# Recognition of a cellobiose transporter IIA subunit by a helical minibinder

The target is subunit IIA of the cellobiose-specific PTS transporter: MNEKIFEISFGIIGHAGDAKSTAHEALAEAKEGNFEKARELLKEASETLNKAHRFQTELIQAEASGEKTEMGVVLVHSQDHLMTTMNFLQLAKEFVDMYEFIFKKIG

The starting design is an 84-residue minibinder: SSLVKEFVKIAEKYDAEDVAFIVLIVTAYAYGKDEEEVKLLKKVAKKRLDKKDVDIMFSLMKEMSQSELFELFQELKKLVMEKQ

Computed backbone of the complex, before any changes:
Amino acid sequence: MNEKIFEISFGIIGHAGDAKSTAHEALAEAKEGNFEKARELLKEASETLNKAHRFQTELIQAEASGEKTEMGVVLVHSQDHLMTTMNFLQLAKEFVDMYEFIFKKIG
Amino acid sequence: SSLVKEFVKIAEKYDAEDVAFIVLIVTAYAYGKDEEEVKLLKKVAKKRLDKKDVDIMFSLMKEMSQSELFELFQELKKLVMEKQ
Repeated sequence: MNEKIFEISFGIIGHAGDAKSTAHEALAEAKEGNFEKARELLKEASETLNKAHRFQTELIQAEASGEKTEMGVVLVHSQDHLMTTMNFLQLAKEFVDMYEFIFKKIG
Repeated sequence: SSLVKEFVKIAEKYDAEDVAFIVLIVTAYAYGKDEEEVKLLKKVAKKRLDKKDVDIMFSLMKEMSQSELFELFQELKKLVMEKQ
């Protein structure tokens, strides 16, 4: 079994999970009207998700160099975490904007 | 979507390991669409897959929205499991 593929896959899963958790914290702040803090947390979440993408790039670079890497279910699961977190982060950014819009209209 | 169906039809020709590789290509494409990353992805894909298939796949992805790329990812994931 290729230890590198597991290292990359778990790196992606870990960083994507951390990014998702931070985005949830941003939504909690936005619900309380703390939009500056919410956007800081979304920036942190984006930077963390970029770390997951860097593992993805590492695998692409290894494939480009001719390194034989076994593509399996664990890798596919790691891509699922990346794709769903990317989608969630995009929606979280929209929700923060919506919460701010609502607060301005009510306020 | 018709774009997703066309892509999947091409991917169906490949074994589970190569479809898993296609999943990696699609997800990397969906995340980072800058010109240099796309060139690298296409070059890497052509080393492993049929070059004509790769040209068609990237042409299709270029026309896809993020929603369609997510749909494509889900269909390819299903295809990997079916081929196991």

The site comprises two helical stretches of the target and the loop between them. It offers nonpolar side chains, including I60, M71, V76 and M83, interspersed with the amides Q56 and Q79 and the acids E63 and D80. Binder helix 2 runs along the middle, from target M71 to H53. Helix 3 covers the flank around target I60 and E63, and helix 5 the flank around target D80 and M83.

All structures here are modeled and all effects on binding are predicted, not measured. Each round is compared with the baseline, the best design so far. Residues belong to the binder unless identified as the target's.

## Round 1: E17S/T27S/G32S/K47N

With E17S/T27S/G32S/K47N, predicted binding is improved. S17 keeps the hydrogen bond to the backbone of target M71 but gives up glutamate's packing there. S27, like threonine, hydrogen-bonds to target Q56 and Q79. N47 loses lysine's bond to the backbone of target A64, loop residue 32 still has no lasting contact, and V23 gains packing against target V76. Shorter side chains may let helix 2 settle better, though no single replacement can be credited. All four enter the baseline.

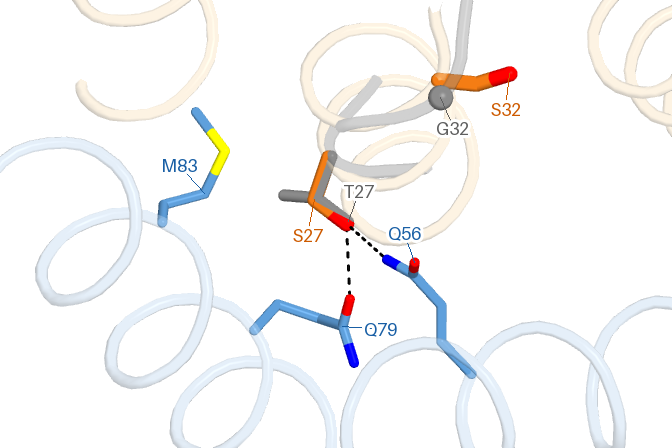
T27S and G32S, shown with target Q56, Q79 and M83; old side chains are gray, new ones orange and target residues blue. Dashes in these pictures mark polar contacts in a single prediction; the text counts only contacts that most of the models share.

## Round 2: S17Y/R48L/K77Y/Q84I

The S17Y/R48L/K77Y/Q84I variant scores far below the baseline. It cannot be placed reliably on the target, so its contacts are unknown. In the baseline, R48 and K77 form salt bridges with target E63 and D80, S17 bonds to the target loop, and Q84 rests against target V73. Removing the positive charge from both flanks is a plausible cause, but is not separable from the other changes.

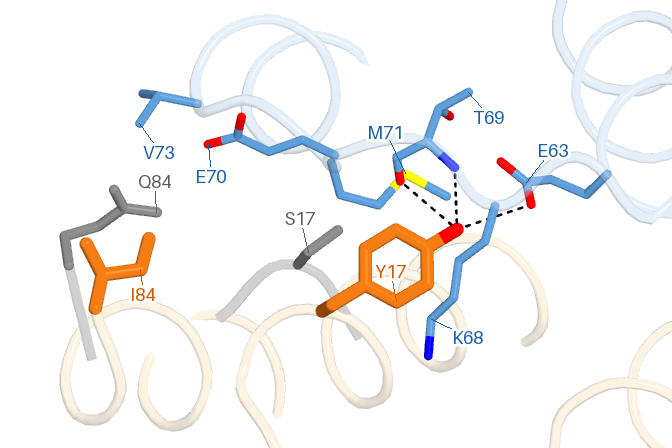
S17Y and Q84I, shown with target E63, K68, T69, E70, M71 and V73.

## Round 3: F73L

F73L leaves predicted binding essentially unchanged. On helix 5, phenylalanine lies against target Q79, D80 and M83, and leucine keeps the latter two. Q74 gains a hydrogen bond to target D80, while S27 and A30 lose touch with target M83. Gains and losses may cancel, and an aromatic ring seems dispensable here. The baseline keeps F73.

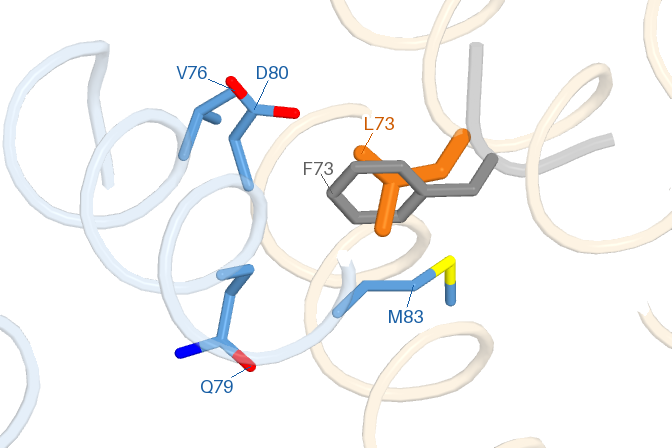
F73L beside target V76, Q79, D80 and M83.

## Round 4: F73Y

F73Y is predicted to destabilize the complex greatly. Tyrosine retains the ring's packing and adds hydrogen bonds to target D80 and the backbone of target V76 and D80, while L24 loses contact with target M71. The local contacts do not explain the penalty. Accommodating the longer side chain may shift the binder at a cost elsewhere.

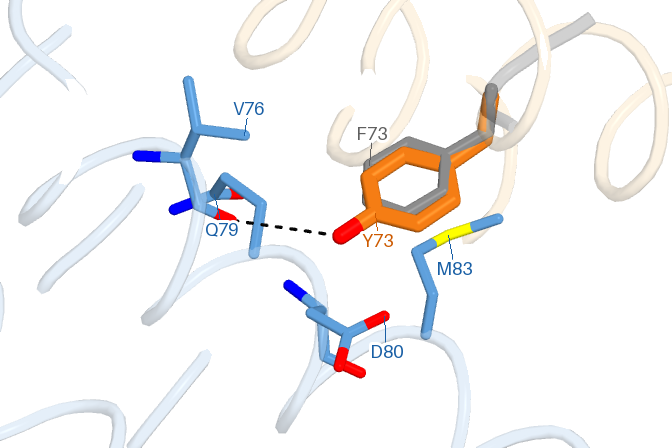
F73Y beside target V76, Q79, D80 and M83.

## Round 5: A16M/S17N/V44I/N47Y

A16M/S17N/V44I/N47Y gives a much poorer predicted binder. M16 only grazes target M71, and N17 preserves serine's backbone hydrogen bond. On helix 3, I44 reaches target I60 and Q61 but leaves target A64, which Y47 now covers. Meanwhile L40 parts from target I60, and R48 approaches the like-charged target K68. Every replacement adds bulk, so crowding is possible, though its source is unresolved.

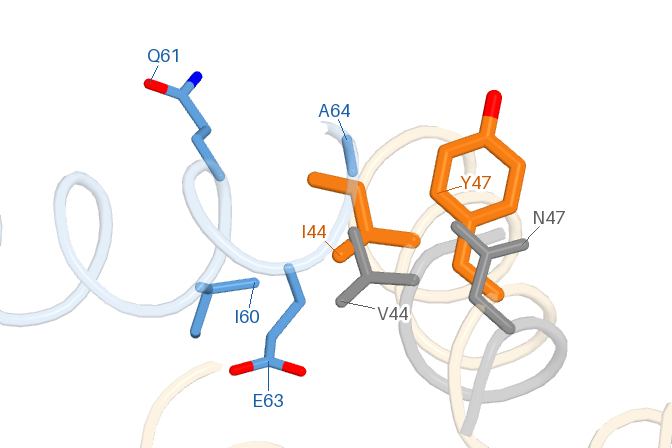
V44I and N47Y, shown with target I60, Q61, E63 and A64.

## Round 6: S17Q

Predicted binding is sharply reduced by S17Q. Glutamine keeps the bond to the backbone of target M71 and adds packing against target E70 and M71. Farther along helix 2, however, V23 loses target V76 and Q79, and L24 loses target M71. A long side chain at this end may prop the helix away from the center of the site.

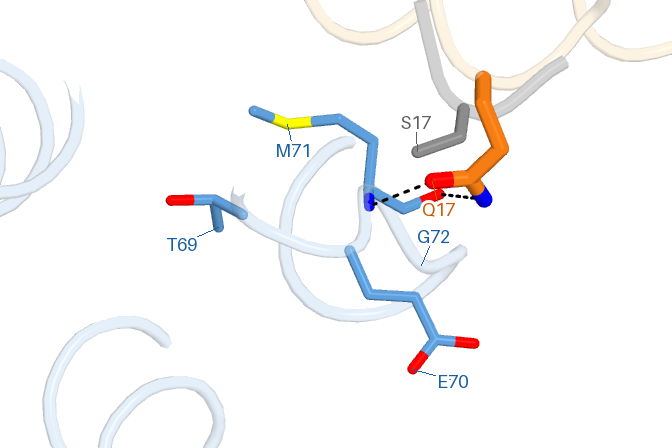
S17Q beside target T69, E70, M71 and G72.

## Round 7: S17E/V19I/S27T/N47K

The combination S17E/V19I/S27T/N47K is far inferior by the score. It restores three starting residues. E17 touches target M71 without serine's backbone hydrogen bond, T27 has the same partners as S27, and K47 regains its bond to the backbone of target A64. I19 makes no persistent contact, and V80 separates from target V76. The result fits the preference for shorter residues suggested by round 1, although V19I could also contribute.

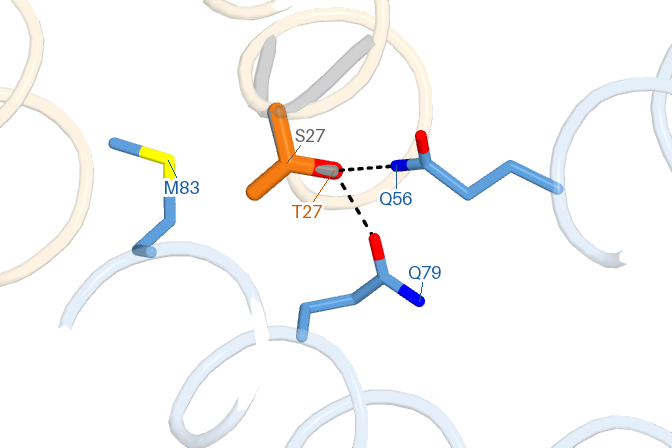
S27T beside target Q56, Q79 and M83.

## Round 8: F73R

F73R scores below the baseline. Although target D80 is nearby, arginine forms no salt bridge and keeps only the packing against target M83. S27 also loses its hydrogen bonds to target Q56 and Q79. A complementary charge seems of little use when the long side chain carrying it fits poorly.

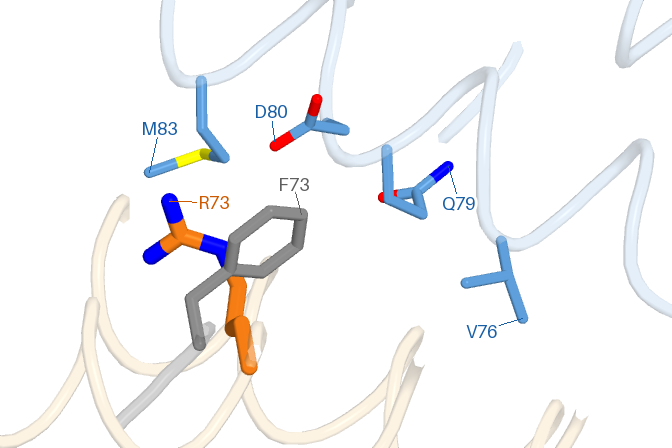
F73R beside target V76, Q79, D80 and M83.

## Round 9: E37K

After E37K, predicted binding is about the same. Glutamate on helix 3 merely brushes target H53 in the baseline, and lysine is similarly marginal at target T57. A28 and Y31 lose packing against target Q56 and L49, respectively, without evident cost. Tolerance of a charge reversal suggests a peripheral position. E37 stays.

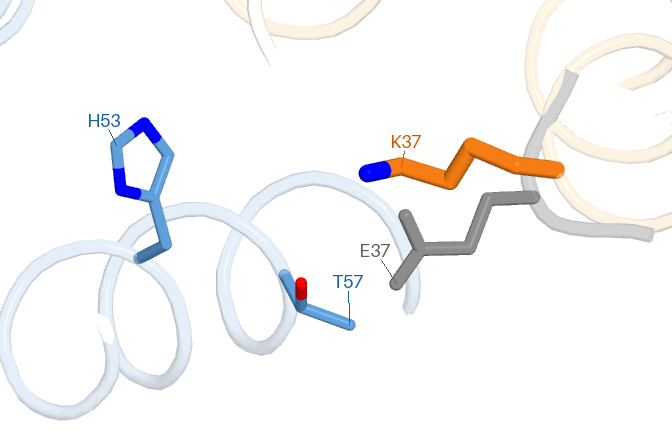
E37K beside target H53 and T57.

## Round 10: V23L

V23L makes the design a poorer predicted binder. Valine on helix 2 touches target V76 and Q79, whereas leucine touches only the latter. K77 and V80 lose target V76 as well. The extra methylene adds hydrophobic surface, but the altered shape apparently disturbs how helices 2 and 5 close around that target valine.

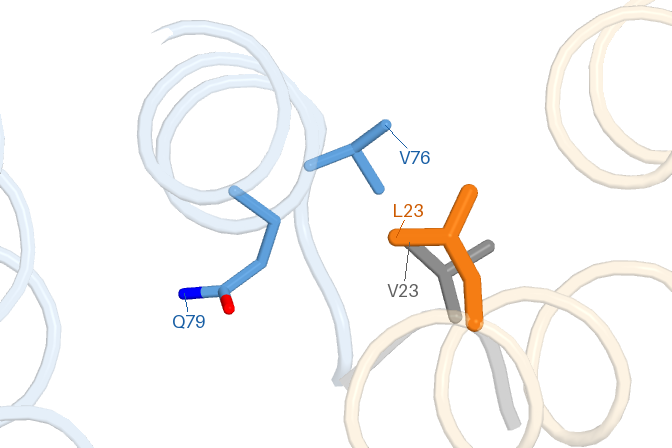
V23L beside target V76 and Q79.

## Round 11: L24Y/A28S/L40W/V80M

Together, L24Y/A28S/L40W/V80M greatly reduce predicted binding. Y24 hydrogen-bonds to the backbone of target Q56 but abandons leucine's contact with target M71. S28 also bonds to target Q56, W40 extends from target I60 to Q61, and M80 stays on target V76. Elsewhere, S17 loses its backbone bond and V23 its packing. The larger residues may displace helix 2 more than the new bonds can repay.

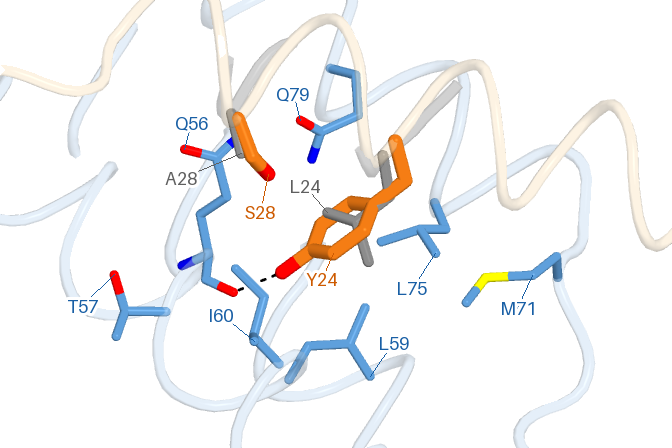
L24Y and A28S, shown with target residues including Q56, L59, I60, M71 and Q79.

## Round 12: F73H

F73H is predicted to stabilize the complex. Histidine preserves phenylalanine's packing against target Q79, D80 and M83 and adds a hydrogen bond to the aspartate, with no loss elsewhere. Tyrosine also bonds to that acid, so the difference probably lies in size: the compact imidazole can offer a donor without displacing other contacts. H73 joins the baseline.

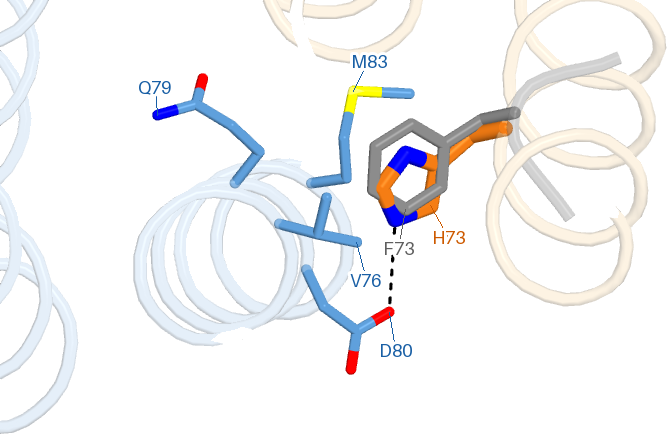
F73H beside target V76, Q79, D80 and M83.

## Round 13: Y31L

Y31L scores about level with the baseline. At the end of helix 2, tyrosine lies against target L49, N50, H53 and M86 and hydrogen-bonds to the asparagine. Leucine forgoes that bonding and packs against target H53, L82 and M86. Nonpolar contact appears sufficient here, but offers no advantage, so Y31 is retained.

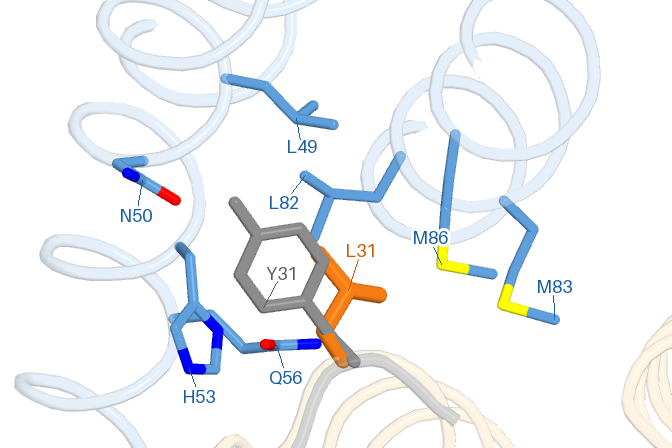
Y31L among target residues including L49, N50, H53, L82 and M86.

## Round 14: F70V

By the score, F70V is inferior. The phenyl ring on helix 5 spans target M83, T84 and N87, while valine scarcely reaches the methionine. Y31 also loses target N50, and L40 loses target I60. Valine is probably too short to cover this part of the target helix.

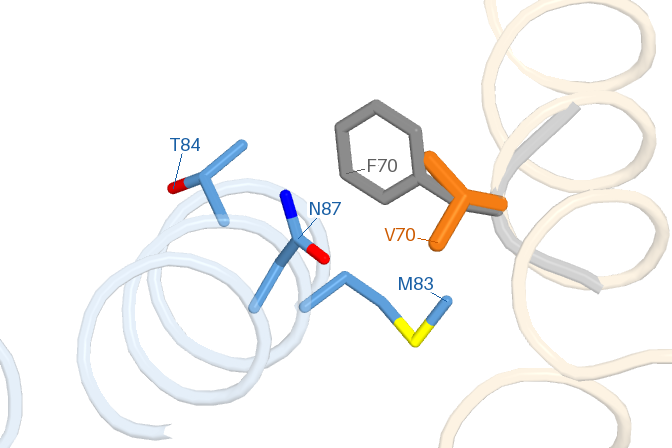
F70V beside target M83, T84 and N87.

## Round 15: K77L

K77L reduces predicted binding. Lysine packs against target V76 and D80 and forms a salt bridge with the acid. Leucine retains only packing against target D80. With no other contacts changing, the likely cause is the loss of lysine's combination of hydrocarbon reach and positive charge.

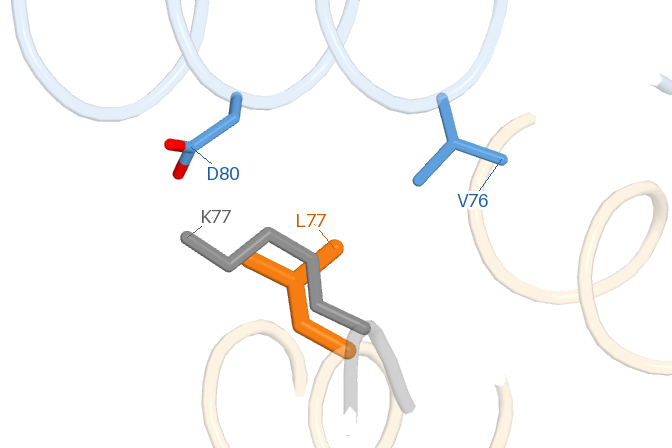
K77L beside target V76 and D80.

## Round 16: V44A

V44A scores above the baseline. Alanine touches target E63 and A64 just as valine does. Around it, L40 gains target Q61, K43 gains target A64 and L24 gains target L75, although some packing against target Q79 and N50 is lost. Trimming the side chain may let helix 3 sit closer and engage its other residues. A44 is carried forward.

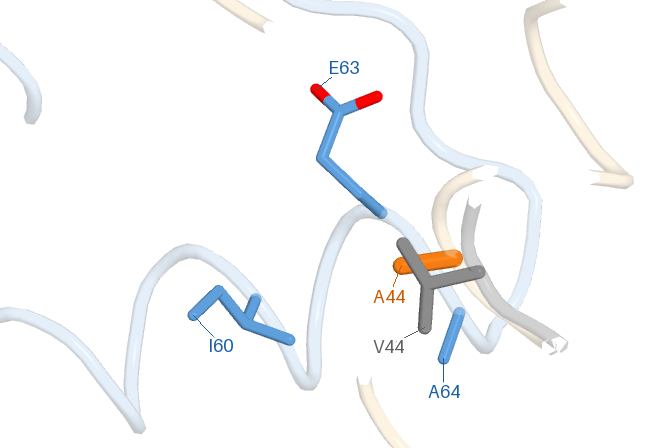
V44A beside target I60, E63 and A64.

## Round 17: A28I/Y31F/E37N/L41K

The A28I/Y31F/E37N/L41K variant is a poorer predicted binder. I28 adds contact with target I60, and F31 keeps the ring's packing without the bond to the backbone of target N50. N37 lacks the hydrogen bond that E37 makes to target H53 in this baseline, and K41 largely withdraws from target I60. Since positions 31 and 37 tolerate other replacements, bulk at 28 or charge at 41 may matter more, but neither is tested alone.

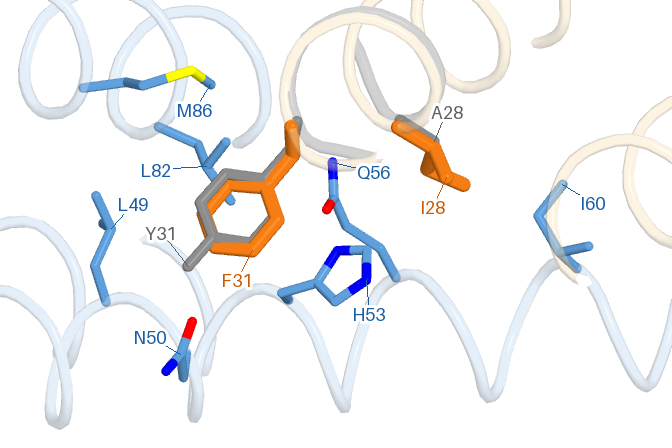
Y31F and A28I, shown with target residues including L49, N50, H53, Q56, I60 and M86.

## Round 18: L40Y

L40Y is predicted to destabilize the complex severely. Leucine covers target I60 and Q61, but tyrosine meets only the isoleucine. K43 loses target A64, A44 loses target E63 and L24 loses target M71. The rigid ring may wedge helix 3 away, a reading compatible with the poor showing of the variant containing W40.

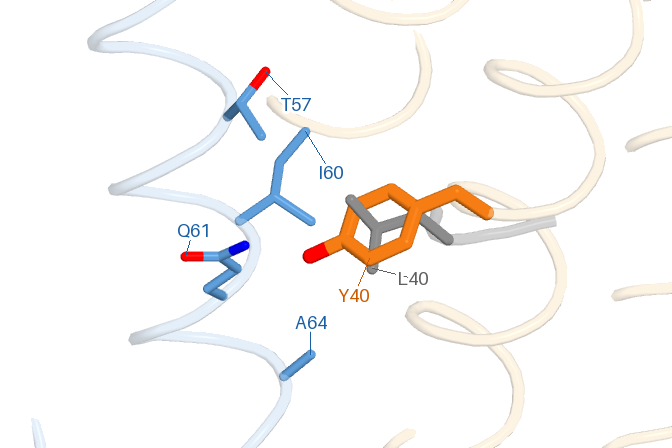
L40Y beside target T57, I60, Q61 and A64.

## The resulting design: E17S/T27S/G32S/V44A/K47N/F73H

The best design comes from round 16 and scores far above the start, with a confidently modeled interface.

Its sequence is: SSLVKEFVKIAEKYDASDVAFIVLIVSAYAYSKDEEEVKLLKKAAKNRLDKKDVDIMFSLMKEMSQSELFELHQELKKLVMEKQ

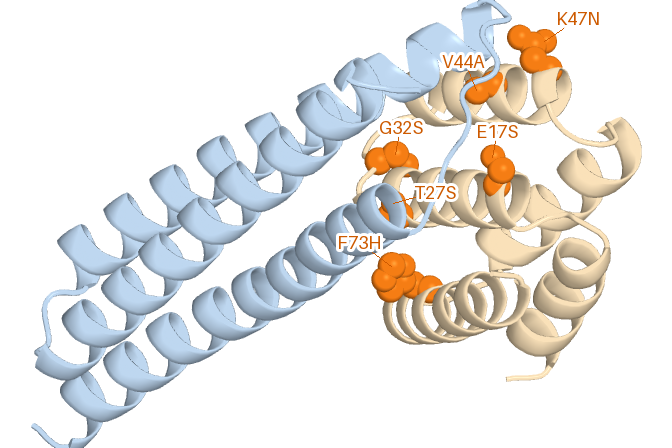
The final complex, with the target pale blue, the binder pale orange and side chains that differ from the start as orange spheres.

## What this target wants from a binder

The predictions favor a closely seated central helix. A small polar residue at 17 bonds to the backbone of target M71, valine at 23 fits against target V76, and leucine at 24 covers target L59, I60 and M71. Serine at 27 bonds to target Q56 and Q79, while tyrosine or leucine at 31 serves near target H53 and M86.

On helix 3, the favored pattern is leucine at 40 and 41 over target I60, alanine at 44, and arginine at 48 opposite target E63, although 41 and 48 are never varied alone. On helix 5, it is a large nonpolar residue at 70 over target M83, with histidine at 73 and lysine at 77 both engaging target D80.

The predictions disfavor extra bulk at 17, 23 and 40, long side chains at 73, a short one at 70, and loss of the salt bridge at 77. At this site, a new contact appears most useful when it leaves the rest of the interface seated.